Side-chain swaps in a minibinder against a halobacterial MazF-like toxin

Target sequence: MSDHNFDHERGEVVWYPALFADYDRPFLIVSTDDHPFYRDEYVALSITTTDLEASIRIGEDDWVIGELPKESHVKPWNPAIVKADEILSVAGAVTTDLVDRAVDDLASICGRGPEYER

Starting design: QRERIERESYLLTAEDEDGREIKVYIRLRREDDELEVKIMLSTKKKGDSTVEVKRYYFRLDDDDDVFEFFKENLAEFLEKLGVADVTVEEVAE

Modelled complex:
Amino acid sequence: MSDHNFDHERGEVVWYPALFADYDRPFLIVSTDDHPFYRDEYVALSITTTDLEASIRIGEDDWVIGELPKESHVKPWNPAIVKADEILSVAGAVTTDLVDRAVDDLASICGRGPEYER
Amino acid sequence: QRERIERESYLLTAEDEDGREIKVYIRLRREDDELEVKIMLSTKKKGDSTVEVKRYYFRLDDDDDVFEFFKENLAEFLEKLGVADVTVEEVAE
Repeated sequence: MSDHNFDHERGEVVWYPALFADYDRPFLIVSTDDHPFYRDEYVALSITTTDLEASIRIGEDDWVIGELPKESHVKPWNPAIVKADEILSVAGAVTTDLVDRAVDDLASICGRGPEYER
Repeated sequence: QRERIERESYLLTAEDEDGREIKVYIRLRREDDELEVKIMLSTKKKGDSTVEVKRYYFRLDDDDDVFEFFKENLAEFLEKLGVADVTVEEVAE
């Protein structure tokens, strides 16, 4: 049995080094294999333990597998690039419905199509 | 570029003799003649805050028979490894 940990997928929650802090931070991967640099980079949303307005709580039923040590919230307005070779470990994976909601919230913040021309 | 991609996901939940919760999240992806199998396994002692997730990855170059065999037999395989009371649930993608 070969153990091959190169690919990460949409819905995975990963631990990642913080750029300006001494602690690791979790990120929710939201990109698919349509990413032009799939397997090297991912689009992700940061996760916090702070219940911020507009954040999405990751409830017990939102986890397919795994968990985070504390109640955590996805920040849809805070996308980041996650480099595959800097991912430390996988905390688990969340449901597609949760990822879709987070992506929809990001898209609403960004706007698209004719709706933003009102 | 990704013609004929099929994806299915399953969650198996079980409890071992010591009361540890075992979850196995299996993601199957077929493209052309290749079957990718990505497995996440977690174990959690009841009442414990520590969860460890392990990942396994297989790439197979076989056809429909391997894909169906894997889907149909994974729960039985886990039971033979001593993981009792396996419950299988398909996960929406």

The target was a PemK-like, MazF-like toxin of a type II toxin-antitoxin system from Halobacteria, and the binder was a 93-residue miniprotein. All structures and binding outcomes reported here came from computation, and none was measured.

The site included an acidic group of target residues (Asp7, Glu9 and Glu12) and a nonpolar patch (Val64, Ile65, Val90 and Ala93), with Asp33, Asp34, Arg39, Glu67 and Thr96 also in contact. The starting design met it mainly with its second, third and fourth strands. Each candidate was built from, and compared with, the best design so far, called the working design. Residues belong to the binder unless assigned to the target.

1. After Arg2His/Arg55Lys/Glu93Ala, the predicted affinity for the target was lower. His2 lacked the salt bridge that Arg2 had made with target Asp34, and Val91 left target Val64. Lys55 kept the contacts with target Asp7 and Val90 and added polar ones with target His8 and Glu12, while the Ala93 backbone hydrogen-bonded to target Thr96. The gains apparently did not offset the losses, and the starting design was retained.

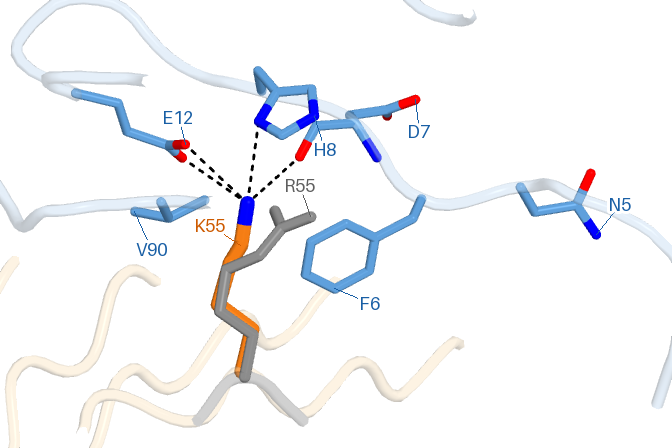
Arg55Lys near target Asp7, His8, Glu12 and Val90, with the old side chain in gray, the new one in orange and target residues in blue. These views use one predicted model apiece and draw its polar contacts as dashes; some don't hold up in repeat predictions, and the text doesn't count them.

2. Once Arg7Gln/Lys23Glu was introduced, the design became a weaker binder in the model. Arg7 had paired with target Asp33, and Lys23, on the second strand, had lain against target Ile65. The candidate could not be placed reliably. Both swaps made the binder more negative, which may have suited this acidic site poorly.

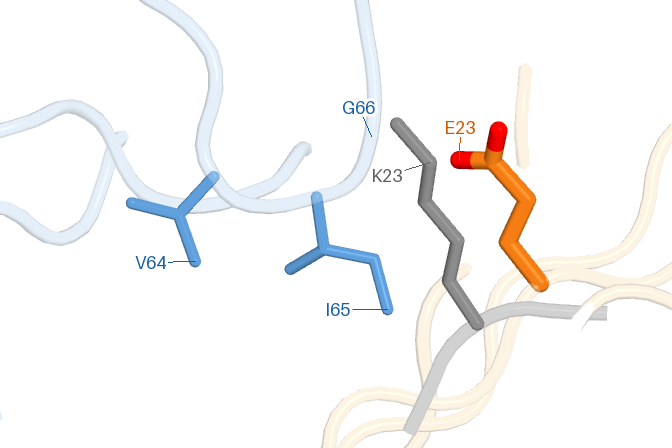
Lys23Glu beside target Val64, Ile65 and Gly66.

3. Relative to the working design, Tyr57Phe/Phe58Gln weakened the predicted association and left the binding geometry uncertain. On the fourth strand, Tyr57 had only grazed target Asp7, and Phe58 had no stable target contact, so the contacts offered little explanation. Phe58 may have supported the binder's own core, a role for which polar glutamine is ill suited.

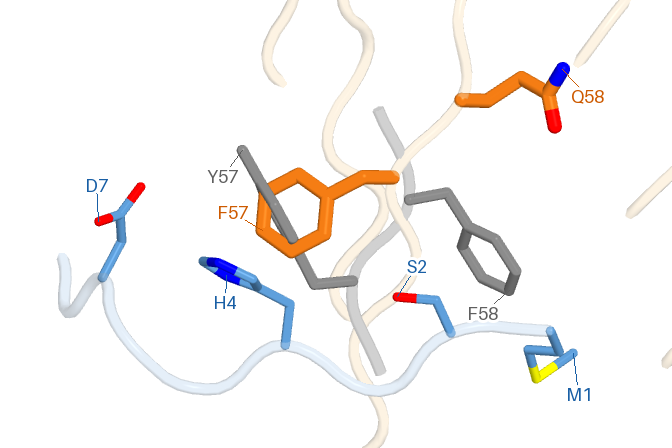
Tyr57Phe/Phe58Gln, overlaid on the working design's pose, near target Ser2, His4 and Asp7.

4. Swapping in Ser42Leu/Tyr57Gln left the design a weaker predicted binder, again without a dependable placement. Ser42, on the third strand, had rested against target Ile65. A branched leucine might have fitted poorly there, or the loss of the ring at position 57 might have mattered, but the two could not be separated.

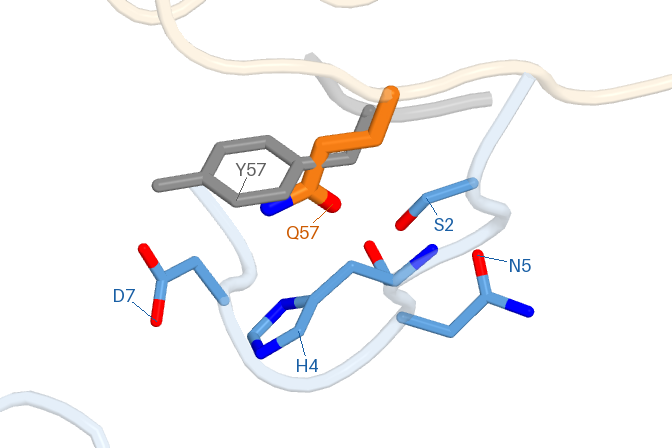
Tyr57Gln, overlaid on the working design's pose, near target His4, Asn5 and Asp7.

5. After Glu31Asp, the computed affinity was about the same. Neither side chain at this second-strand position held a stable target contact, and the swap preserved the charge. Lys38 stopped packing against target Asp7, at no evident cost. The swap was not carried forward.

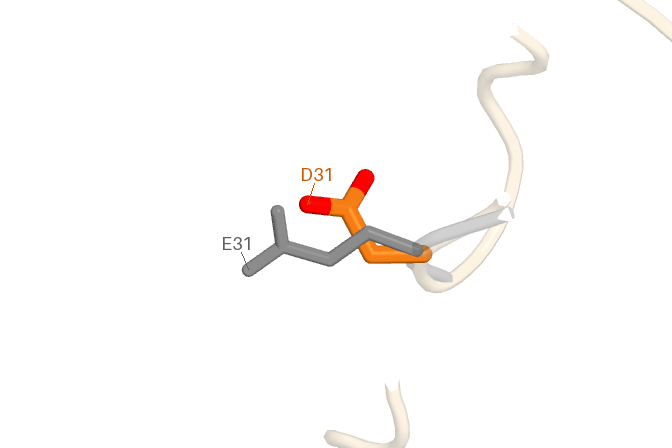
Glu31Asp, with no target residue close enough to be drawn.

6. With Arg29Lys introduced, the design was predicted to bind more weakly. Lys29 kept the second-strand salt bridge that Arg29 had made with target Asp33, so the contacts did not account for the decline. Arginine's broader guanidinium group, which offers more hydrogen bonds to a carboxylate, may have mattered beyond its charge.

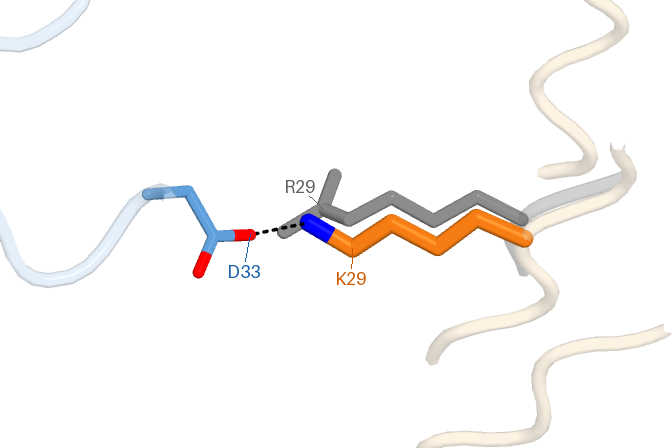
Arg29Lys and target Asp33.

7. Compared with the working design, Leu11Phe weakened the modelled association. Leu11, on the first strand, had just reached target Val64, whereas Phe11 packed against it. However, Tyr25 lost its packing on target Val64, Ile65 and Ala93 and instead hydrogen-bonded to target Glu9. The larger ring appeared to have displaced Tyr25 from the nonpolar patch, and new salt bridges from Arg27 to target Asp7 and from Lys38 to target Glu12 did not compensate.

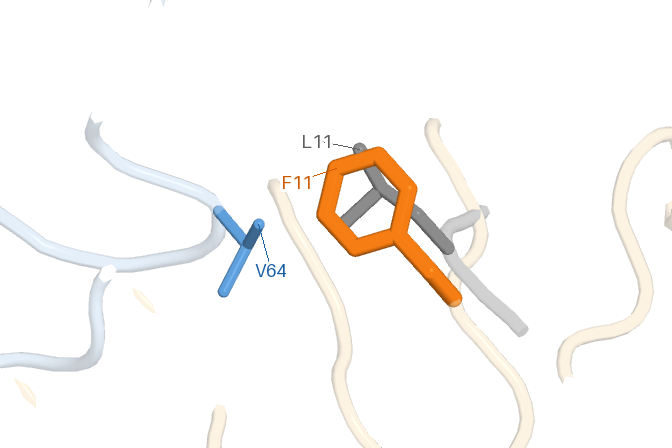
Leu11Phe and target Val64.

8. Swapping in Arg2Asp/Arg27Pro/Met40Leu left a much weaker predicted binder with no reliable position on the target. Arg2 had paired with target Asp34, Arg27 with target Glu9 and Glu12, and Met40 had packed on target Glu12 and Ile65. Aspartate reversed a complementary charge, and proline both removed a charge and deprived the second strand of a backbone hydrogen-bond donor. Any of the swaps could have contributed.

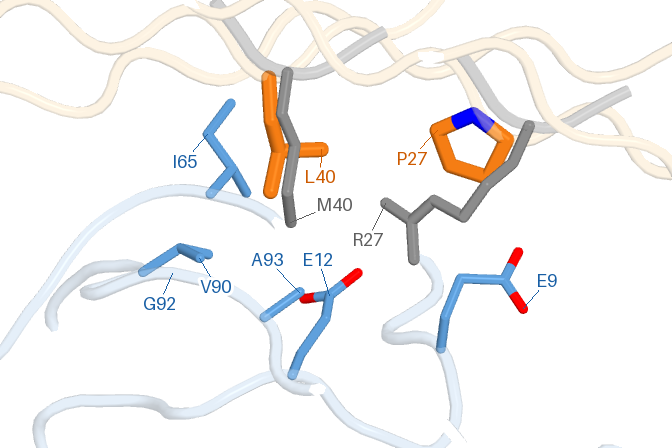
Met40Leu and Arg27Pro near target Glu9, Glu12, Ile65 and Val90.

9. After Glu36Val/Val53Ile, the predicted affinity was higher. Glu36, on the third strand, had paired with target Arg39 but also sat near the like charge of target Asp7, and Val36 did neither. On the fourth strand, Ile53 added a light touch on target Ile65 to those on target Gly66, Val90 and Ala91. Arg29 switched from target Asp33 to target Glu9, although Glu31 now lay near target Asp7. Charge relief at position 36, fuller packing or the new pairing could each have helped. This candidate became the working design.

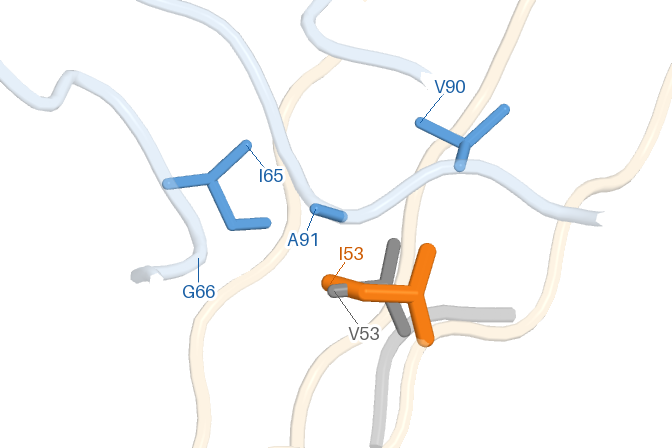
Val53Ile near target Ile65, Gly66, Val90 and Ala91.

10. Once Tyr25His/Tyr57Lys/Ala92Asp was introduced, the design became a far weaker binder in the model. The smaller, more polar His25 kept target Val64 and Ile65 but no longer reached target Ala93. Tyr57 had by then been packing on target His4. Lys57 instead met target Phe6 and paired with target Asp7, but approached the positive target Arg39. Asp92 lost a marginal contact with target Thr96, and Val91 left target Val64. Thinner coverage of the nonpolar patch and charge repulsion were both plausible causes.

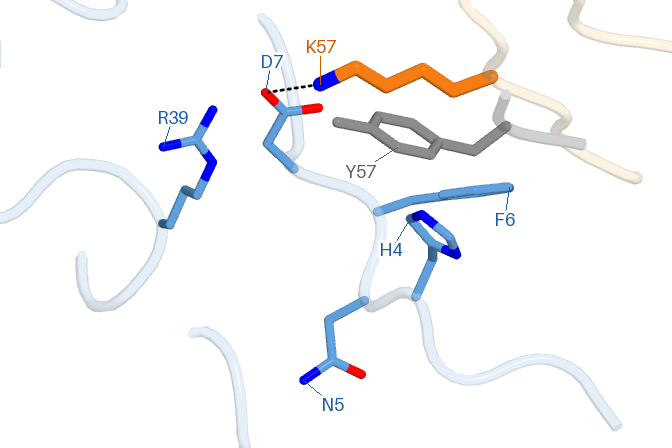
Tyr57Lys near target His4, Phe6, Asp7 and Arg39.

11. Relative to the working design, Arg7Lys/Arg27Tyr/Arg55Val greatly weakened the predicted association, and no trustworthy complex emerged. Arg7 had only skimmed target Glu9. Tyrosine could not replace the salt bridges from Arg27 to target Glu9 and Glu12, and valine lacked the length and polar tip with which Arg55 had spanned target Val90 and the backbone of target Asp7. These latter losses seemed the likelier causes.

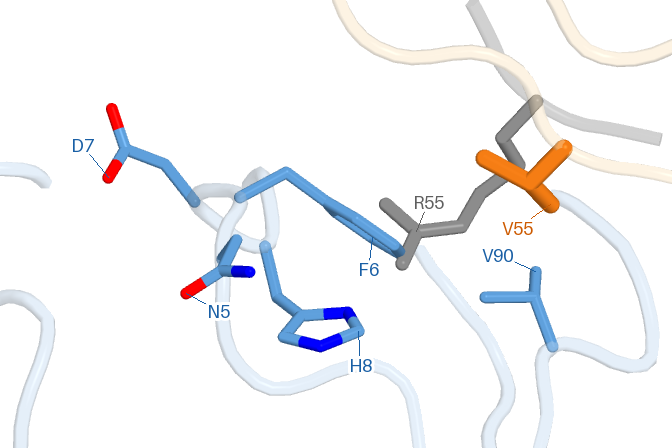
Arg55Val near target Asp7, His8 and Val90.

12. Swapping in Lys23Ile/Val51His left the design a weaker predicted binder. Ile23 packed on target Ile65 as lysine had, and His51, in a loop, added target Gly66 to the existing contact with target Glu67. Elsewhere, Arg27 and Arg29 stopped packing on target Glu9, and Arg29 approached the like charge of target Arg39. The cost may therefore have arisen away from the swapped positions.

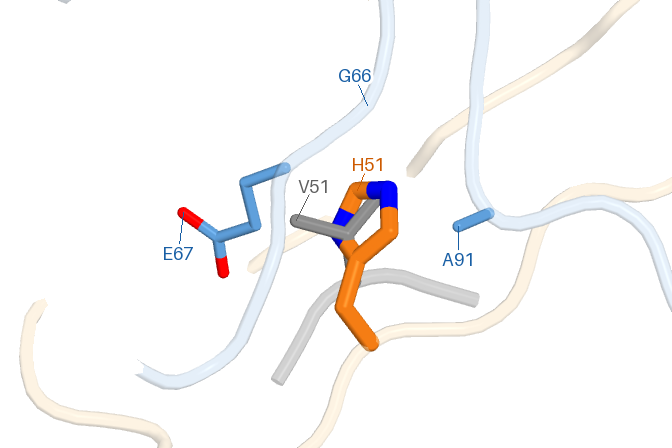
Val51His near target Gly66, Glu67 and Ala91.

13. After Arg27Asp/Arg29Leu/Lys38Tyr, the computed affinity was much lower, and the binder's placement was unresolved. All of the replaced residues had formed salt bridges with target Glu9, and Arg27 also with target Glu12. Stripping this basic cluster and putting a carboxylate in its place probably turned attraction into repulsion.

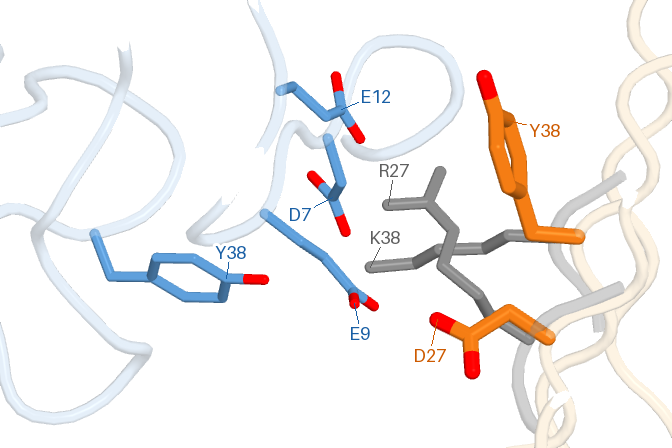
Lys38Tyr and Arg27Asp, overlaid on the working design's pose, near target Asp7, Glu9 and Glu12.

14. With Ala92Val/Glu93Pro introduced, the design was expected to bind more weakly. Both positions, in the C-terminal loop, brushed target Thr96 before and after, which left the result unexplained locally. Arg29 again lost its packing on target Glu9 and came near target Arg39, a shift that may have contributed.

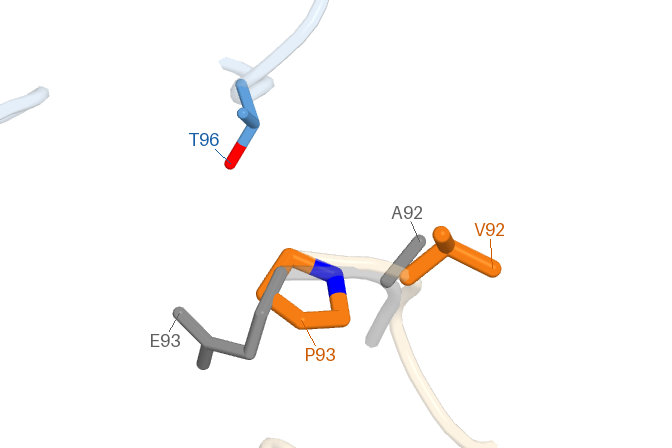
Ala92Val/Glu93Pro and target Thr96.

15. Compared with the working design, Tyr57Leu/Glu93Met weakened the modelled association. Tyr57 had packed on target His4, whereas Leu57 made only glancing contact with target Asn5 and Asp7. Met93 lost a slight contact with target Thr96, Arg29 stopped packing on target Glu9, and Glu31 traded the like charge of target Asp7 for that of target Asp33. A flat ring may have suited the target's N-terminal loop better than a branched chain.

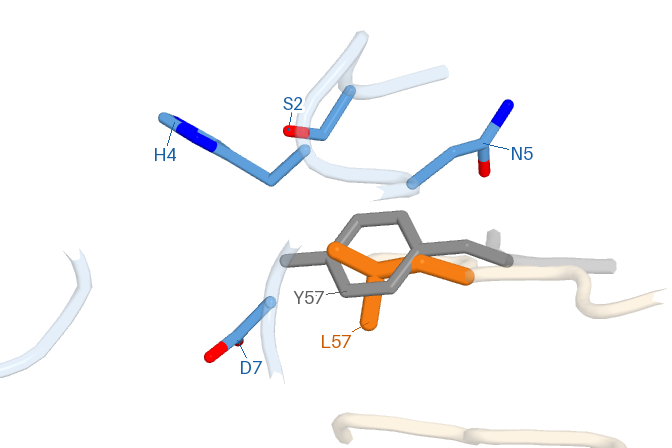
Tyr57Leu near target His4, Asn5 and Asp7.

16. Swapping in Ala92Pro left the design a stronger predicted binder. Like alanine, Pro92 only brushed target Thr96, but Arg7 gained a salt bridge with target Glu9. Proline restricts backbone motion and may have steadied the C-terminal loop, although the contacts did not establish this. The swap was carried forward into the working design.

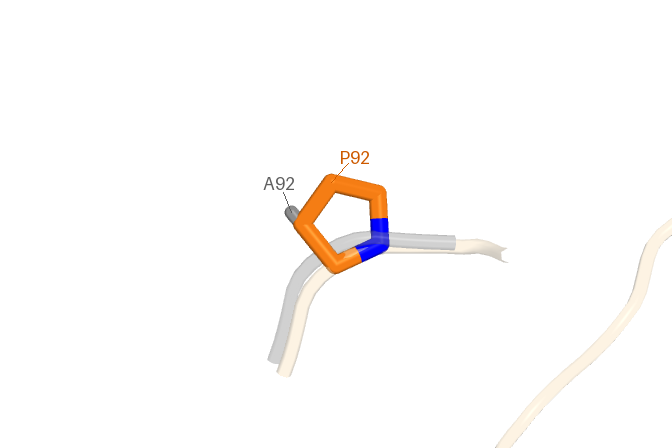
Ala92Pro, with no target residue close enough to be drawn.

17. After Ser42His/Tyr57Phe/Phe70Val, the predicted affinity was higher. His42 extended the packing of Ser42 from target Ile65 to target Gly66. Tyr57 now lay on target Phe6, and Phe57 covered both that residue and target Asn5. Position 70, in the binder's helix, had no stable target contact in either form. Arg55 re-formed its hydrogen bond to the backbone of target Asp7, while Arg7 lost its bridge to target Glu9. Broader packing by the rings was a plausible cause, though no swap was tested alone. All three entered the working design, which suggested that Tyr57Phe had not by itself caused the decline in candidate 3.

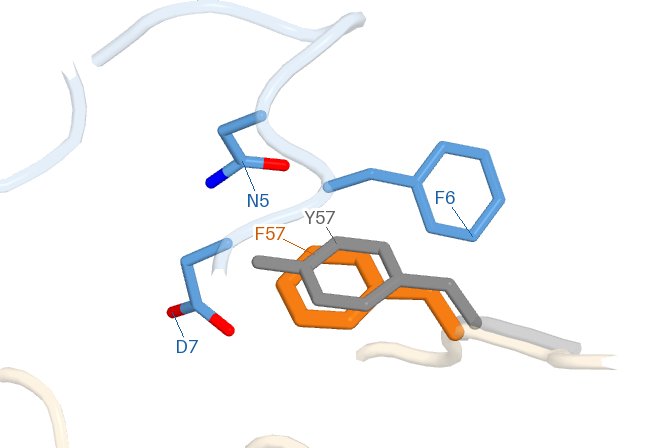
Tyr57Phe near target Asn5, Phe6 and Asp7.

18. Once Arg29Lys/Met40Leu/Ser49Lys was introduced, the design became a far weaker binder in the model. Lys29 kept the salt bridge with target Glu9 and hydrogen-bonded to target Tyr38, but no longer packed on that glutamate. Leu40 retained target Ile65 and Val90 but lost target Glu12, and Lys49, like serine, only grazed target Glu67. Arg27 also lost its bridge to target Glu9. A looser hold on the target's glutamates probably outweighed a new hydrogen bond from His42 to the backbone of target Gly66.

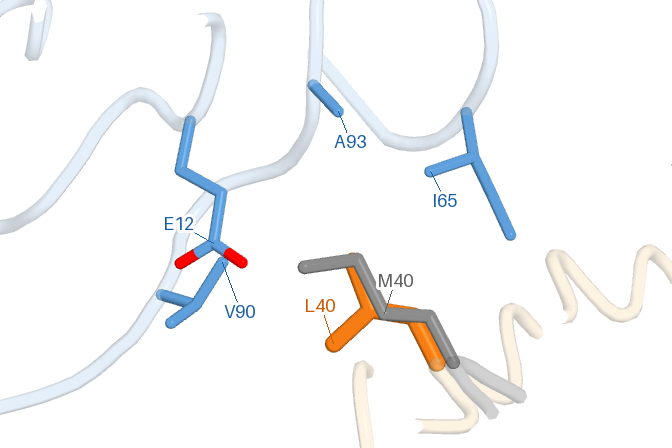
Met40Leu near target Glu12, Ile65 and Val90.

19. Relative to the working design, Arg55Pro greatly weakened the predicted association and left no credible binding geometry. Proline could not reproduce the hydrogen bond from Arg55 to the backbone of target Asp7 and was unlikely to reach target Val90. It may also have distorted the fourth strand, so the loss could not be assigned to the missing contacts alone.

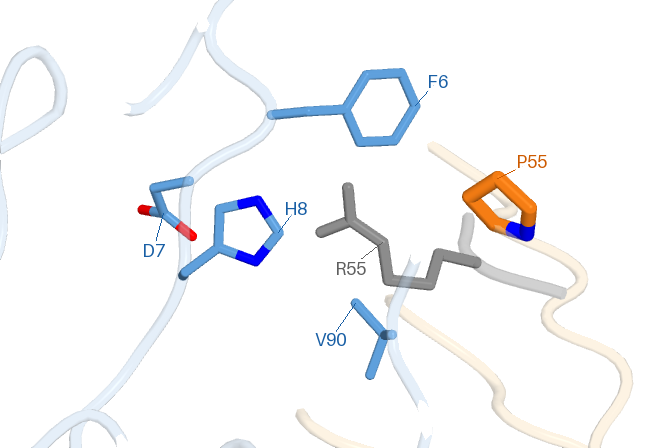
Arg55Pro, overlaid on the working design's pose, near target Asp7, His8 and Val90.

The best design was candidate 17, which carried Glu36Val, Ser42His, Val53Ile, Tyr57Phe, Phe70Val and Ala92Pro. It was predicted to bind far better than the starting design, and its interface was modelled with confidence.

Final design: QRERIERESYLLTAEDEDGREIKVYIRLRREDDELVVKIMLHTKKKGDSTVEIKRYFFRLDDDDDVFEFVKENLAEFLEKLGVADVTVEEVPE

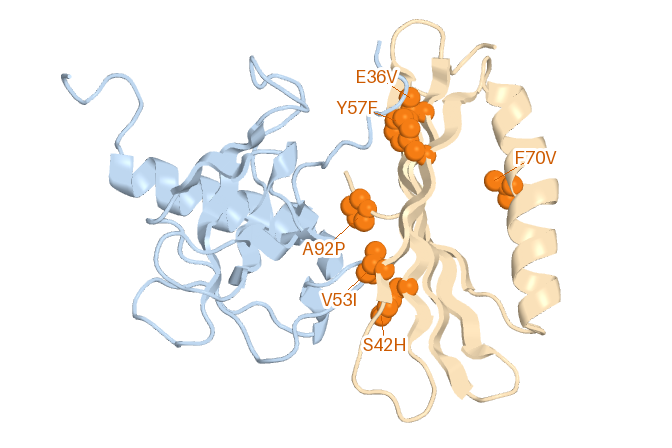
The final complex, with the target in pale blue, the binder in pale orange and side chains that differ from the starting design as orange spheres.

The predictions favored a basic cluster, Arg27, Arg29 and Lys38, facing target Asp7, Glu9 and Glu12, with arginine preferred to lysine at position 29. Beside it, they favored covering the nonpolar patch with Tyr25 on target Val64, Ile65 and Ala93, and with the long, flexible Met40 on target Glu12, Ile65 and Val90. Arg55 linked the two regions. Lys23, His42, Lys44 and Val51 lined the target loop from Ile65 to Glu67, and an aromatic ring at position 57 lay on target Asn5 and Phe6. Proline was favored at loop position 92, whereas the support for Val36, His42, Ile53, Phe57 and Val70 came only from combined swaps.

The predictions disfavored removing or reversing positive charge opposite the acidic group, placing proline in the contacting strands, and adding bulk at position 11 that disturbed Tyr25. Weaker predicted binding also repeatedly accompanied basic side chains newly approaching target Arg39. New contacts generally did not help when the packing on the nonpolar patch or the hold on target Glu9 was given up.